# Tuning a Minibinder Against a Carrier Domain

Target, a carrier domain-containing protein from Pseudomonadota: MTEDEIRAAVLAALTGVAPDIEDETVDPATPFRDQFDFDSMDLLNFAIALHRSLGVEIPEIDYPKVASLEGCLGYLSGKLQDA

Starting design, an 84-residue minibinder: SRRAKYEELFEILIEAALELGYDSEILEKYYEEMRDYLVDFMERNADQVAKATEKLSDERFALVLIHDLDKLIEEAKAEEAAAQ

In silico complex, binder last:
Amino acid sequence: MTEDEIRAAVLAALTGVAPDIEDETVDPATPFRDQFDFDSMDLLNFAIALHRSLGVEIPEIDYPKVASLEGCLGYLSGKLQDA
Amino acid sequence: SRRAKYEELFEILIEAALELGYDSEILEKYYEEMRDYLVDFMERNADQVAKATEKLSDERFALVLIHDLDKLIEEAKAEEAAAQ
């Protein structure tokens, strides 16, 4: 998958969990919870949604790595390239 | 009780953090503040916590909160520095 395709999937999962984000610009370097009303239950549901859409299981220990858009792109591109 | 269960989950999180190499002095320094925050968070989100713990082991669920632990430590350090 291209980085743009991964970004689109991440943003879709994010808006699925937190619909209020749909109309906002996401700062790639800032954690979601520092930009939005995004708690740990939202992060859990976000990880589940990514697993559903991309087939990448995210161990809970790795949740800090996917708590921002920049982190998601790095983490997921690494996992998907390893196919 | 539910609160007692949440305190147990917090203790599991702390043990996991120590195994991951977190500084034990930092964890001890902010222990009660972090416990009070996270137990209260779990009480406010009890239905979601119950569903998650049906699907995840207690150890795995506690790790969902590891990102909050990092944030709480960072905020506590920043707050202490700002009080100078």

The target's site mixes hydrophobic side chains, including Met41, Leu43 and Leu44, with polar Ser40 and charged Arg33, Asp39 and Glu60. The binder meets it mainly through helices 2 and 3.

All structures and binding effects here are computed estimates that await experimental confirmation. Each variant is built on, and compared with, the best design so far, called the template.

## 1. E54G + H67F

Is binding worse or better with E54G + H67F?

Prediction: Neither; it is about the same, and the template stays. On helix 3, Phe67 keeps histidine's contacts with target Arg33 and Leu43 and adds Phe38, Asp39, Ser40 and Ala67. Binder position 54 makes no lasting contact either way. The contacts do not explain why broader packing brings no gain.

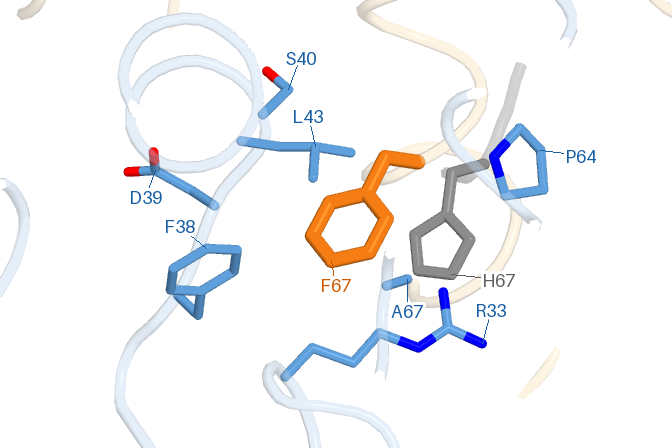
H67F near target Arg33, Phe38 and Leu43, with the old side chain gray, the new one orange and target residues blue. Here and below, any dashes link polar atoms that lie close in one sampled model; the text follows the consensus of the predictions, so the two can differ.

## 2. N45R + Q48A

A quick check on N45R + Q48A: gain, loss, or wash?

Prediction: Gain, and this becomes the template. Both helix 2 positions still touch target Met41, while Arg45 adds salt bridges to target Asp39 and Asp42. That charge pairing plausibly outweighs contacts lost at binder Leu63 and His67, though neither mutation is tested alone.

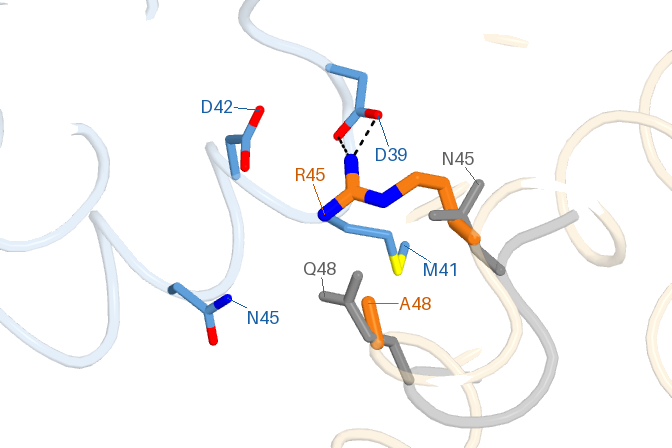
N45R + Q48A beside target Asp39, Met41 and Asp42.

## 3. R45I + A48W + K71D

Does R45I + A48W + K71D hold the target as well as the template does?

Prediction: No, far less well. No reliable complex emerges, so we can only infer why. Isoleucine cannot keep Arg45's salt bridges, and tryptophan may crowd target Met41. Replacing binder Lys71 removes a positive charge near target Arg33 but does not rescue the combination.

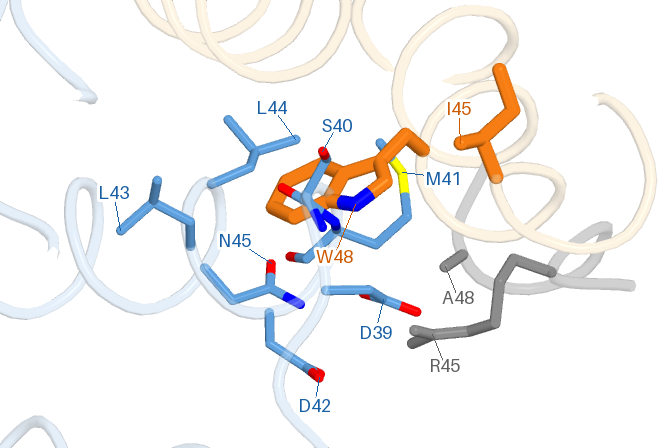
R45I + A48W laid onto the template's pose, near target Asp39, Met41 and Asp42.

## 4. A52F + D68N

Should A52F + D68N stay on the panel or go?

Prediction: Drop it; binding declines sharply, and its placement becomes uncertain. In the template, Ala52 grazes target Leu44 and Asp68 hydrogen-bonds to target Ser40. Phenylalanine may be too bulky, or neutral asparagine a poorer partner for the serine.

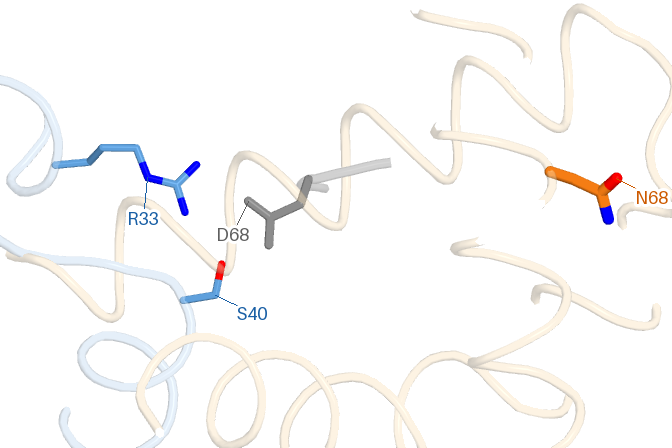
D68N laid onto the template's pose, near target Arg33 and Ser40.

## 5. V49I + R60H + D68Y

Following V49I + R60H + D68Y, how does binding compare with the template's?

Prediction: It is much worse, with no dependable bound structure. Histidine probably forfeits Arg60's salt bridge to target Glu60, and tyrosine may disrupt Asp68's hydrogen bond to target Ser40. Binder Val49 only brushes target Met41 in the template.

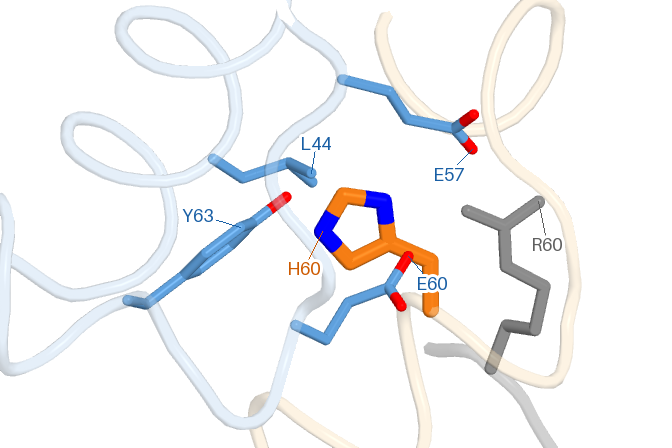
R60H laid onto the template's pose, near target Glu60 and Tyr63.

## 6. L56V + V64K + D68Q

Is binding worse or better with L56V + V64K + D68Q?

Prediction: Far worse, and the docking is unresolved. The template's Val64 nestles among target Ser40, Leu44, Glu60 and Tyr63, where a long, charged lysine may fit badly. The other mutations disturb binder Leu56, a loop residue touching target Leu44, and hydrogen-bonding Asp68.

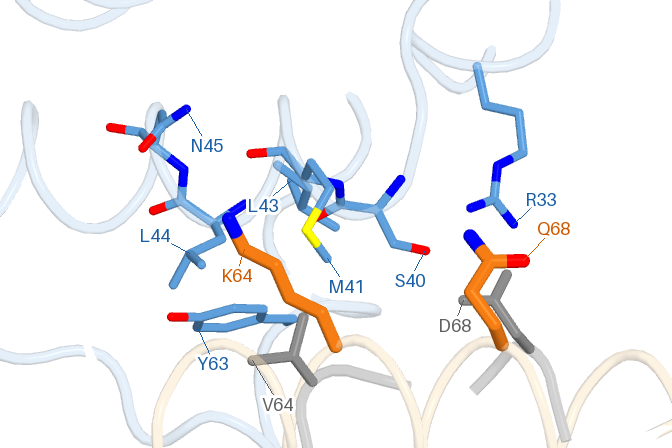
V64K + D68Q laid onto the template's pose, near target Ser40, Leu44 and Tyr63.

## 7. R60L + F61I + V64G

What about R60L + F61I + V64G: gain, loss, or wash?

Prediction: A large loss, leaving no trustworthy arrangement to inspect. Helix 3 gives up its charge partner for target Glu60, its ring against target Met41 and its well-packed valine. Glycine may also loosen the helix. Any of these could contribute.

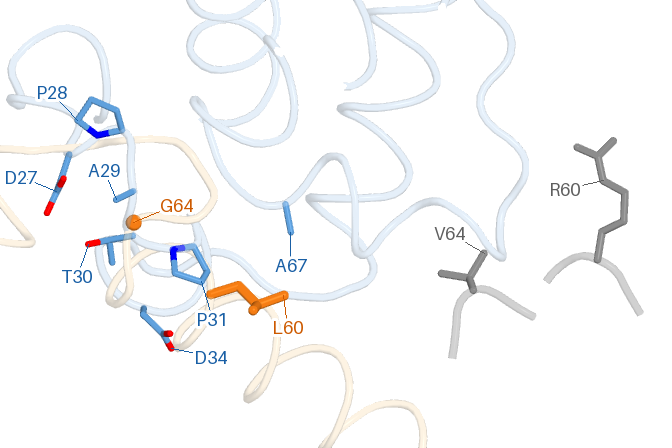
R60L + V64G laid onto the template's pose, with target Pro31, Asp34 and Ala67.

## 8. L38M + K55Q + H67Y

Does L38M + K55Q + H67Y hold the target as well as the template does?

Prediction: Yes, even better, and it becomes the template. Where histidine only skims the surface, Tyr67 makes a backbone hydrogen bond with target Arg33 and lies against Arg33, Asp39, Ser40, Leu43 and Ala67. Binder Asp68 also engages target Ser40 more fully. The larger ring is a likely but unproven cause, since Gln55 merely grazes target Ile48 and binder Met38 makes no stable contact.

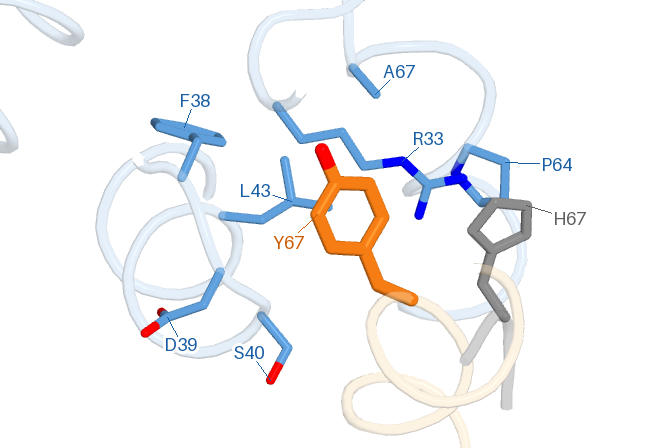
H67Y among target Arg33, Asp39, Ser40 and Leu43.

## 9. R45N + Y67F

Should we keep R45N + Y67F or drop it?

Prediction: Drop it; binding declines. Binder Asn45 still touches target Met41, but the bridges to Asp39 and Asp42 vanish, as does binder Asp70's bridge to target Arg33. Phe67 preserves most of tyrosine's contacts, so lost charge pairing seems the likelier cause.

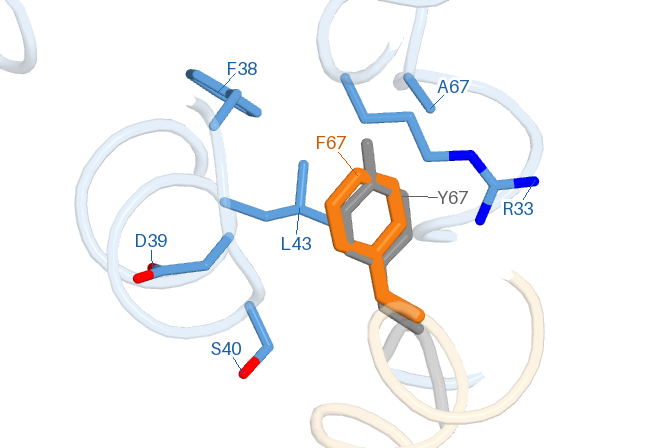
Y67F beside target Arg33, Phe38 and Leu43.

## 10. R45K + F61L

Following R45K + F61L, how does the binder compare with the template?

Prediction: It binds comparably, so the template stands. Lys45 keeps the bridge to target Asp39 while losing Asp42 and Met41. Leu61 scarcely reaches target Met41, and binder Leu56 gains contact with target Leu44. Perhaps one salt bridge from position 45 is enough.

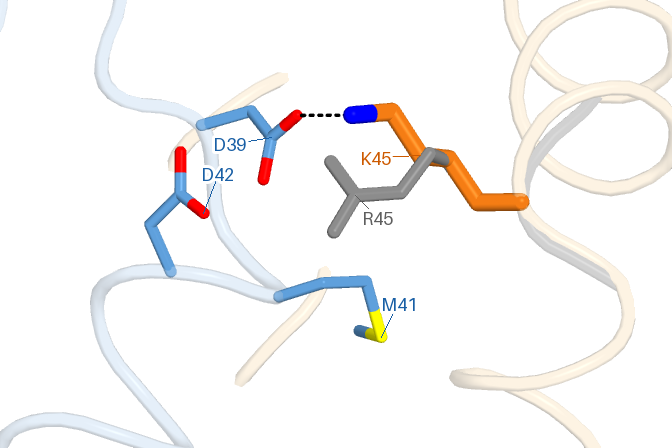
R45K beside target Asp39, Met41 and Asp42.

## 11. R45T + R60V

Is binding worse or better with R45T + R60V?

Prediction: Far worse, with no convincing binding geometry. The template's two arginines pair with target Asp39, Asp42 and Glu60. Short, neutral replacements cannot form those bridges, which probably removes an anchor from each of the two helices.

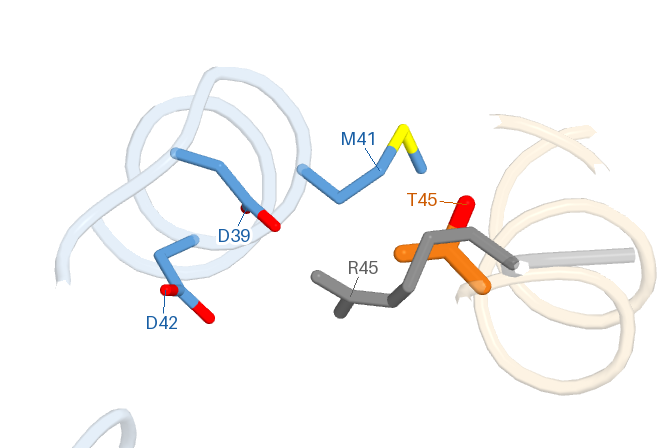
R45T with target Asp39, Met41 and Asp42.

## 12. Y30H + F41L

A quick check on Y30H + F41L: gain, loss, or wash?

Prediction: Loss. On helix 2, Phe41 covers target Asp39 and Met41, whereas Leu41 reaches only Asp39. Reduced hydrophobic packing could explain this. Binder position 30 has no persistent target contact, but its mutation might affect the fold.

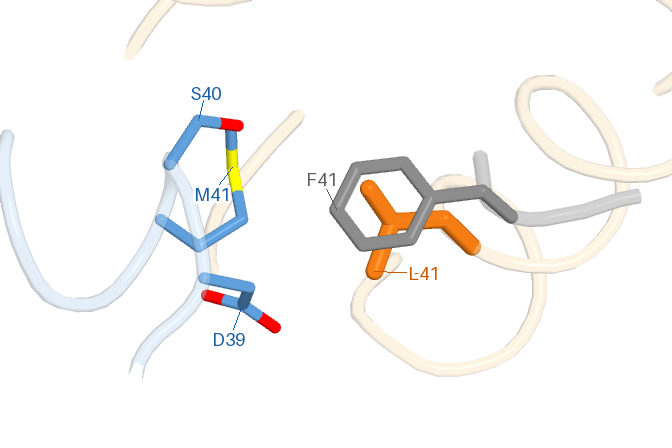
F41L beside target Asp39, Ser40 and Met41.

## 13. A48Q + Y67F

Does A48Q + Y67F hold the target as well as the template does?

Prediction: Yes, even better, and both mutations carry forward. Restored Gln48 touches target Met41, as alanine does. Phe67 trades target Ala67 for Phe38, binder Leu63 gains target Ile61, and binder Arg45 loses its bridge to target Asp42. Better hydrophobic fit is plausible, but neither mutation earns sole credit.

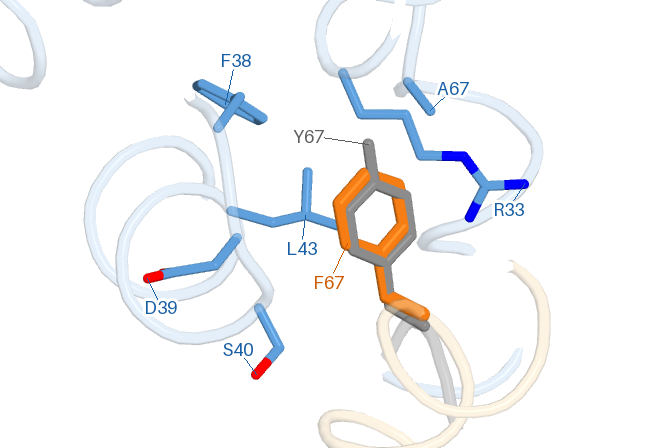
Y67F among target Arg33, Phe38, Leu43 and Ala67.

## 14. R60E + F67Y

Should R60E + F67Y stay on the panel or go?

Prediction: Drop it; binding falls steeply. The binder's new glutamate faces target Glu60, replacing a salt bridge with like charges. Tyr67 keeps phenylalanine's contacts and adds target Ala67, so repulsion is the stronger suspect.

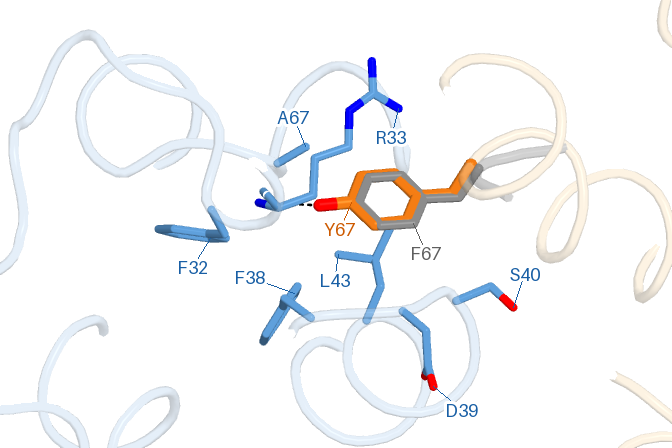
F67Y among target Arg33, Phe38, Leu43 and Ala67.

## 15. L13A + Q48A + F67N

Following L13A + Q48A + F67N, how does binding compare with the template's?

Prediction: It is much worse. Asn67 retains the backbone hydrogen bond with target Arg33 but packs only against Leu43. Ala48 still meets target Met41, and Arg45 regains target Asp42. Losing the ring probably hurts, although shrinking Leu13 on helix 1 could also destabilize the binder.

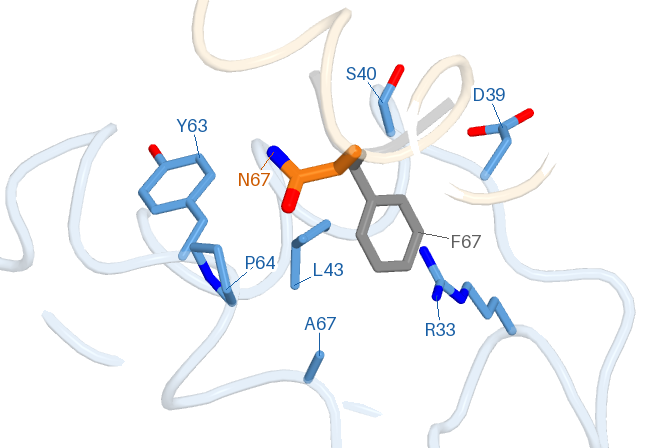
F67N near target Arg33, Ser40 and Leu43.

## 16. R60E + L63I

Is binding worse or better with R60E + L63I?

Prediction: Far worse. Ile63 keeps leucine's contacts with target Glu60 and Ile61, while the new glutamate again sits near target Glu60. Two large losses sharing this charge reversal strengthen the case for repulsion.

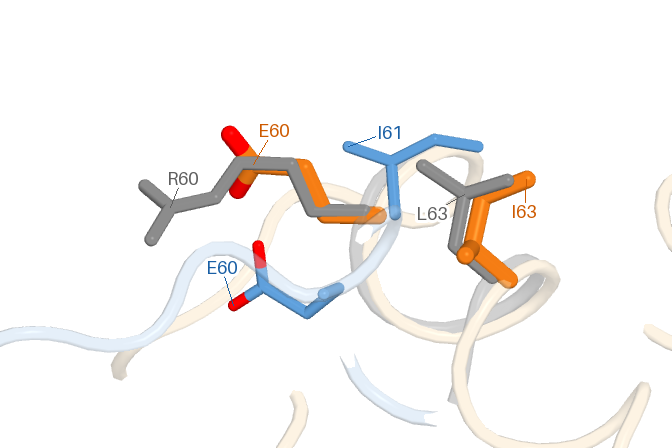
R60E + L63I beside target Glu60 and Ile61.

## What the target asks of a binder

Variant 13 is the best design and is predicted to bind far better than the start. It differs by L38M + N45R + K55Q + H67F.

Final sequence: SRRAKYEELFEILIEAALELGYDSEILEKYYEEMRDYMVDFMERRADQVAKATEQLSDERFALVLIFDLDKLIEEAKAEEAAAQ

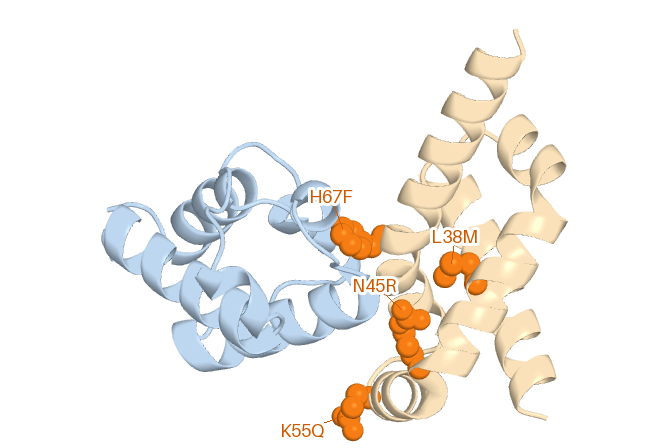
The final complex, with the target pale blue, the binder pale orange and side chains that differ from the start as orange spheres.

The predictions favor two positive anchors on the binder: arginine or perhaps lysine at 45, facing target Asp39, and arginine at 60, facing target Glu60. They also favor phenylalanine or tyrosine at 67, against target Arg33 and Leu43, although variant 1 shows that such a ring does not guarantee a gain.

Around these, the favored design keeps Phe41 and Gln48 against target Met41, compact Val64 against target Leu44 and Tyr63, and Asp68 hydrogen-bonded to target Ser40. Binder position 61 appears to accept either phenylalanine or leucine.

Because every variant combines mutations, these preferences remain inferences. The predictions argue most clearly against a negative charge at binder position 60. They also discourage neutral residues at 45 or 60, a small polar residue at 67, lysine or glycine at 64, bulky rings at 48 or 52, and replacing Asp68.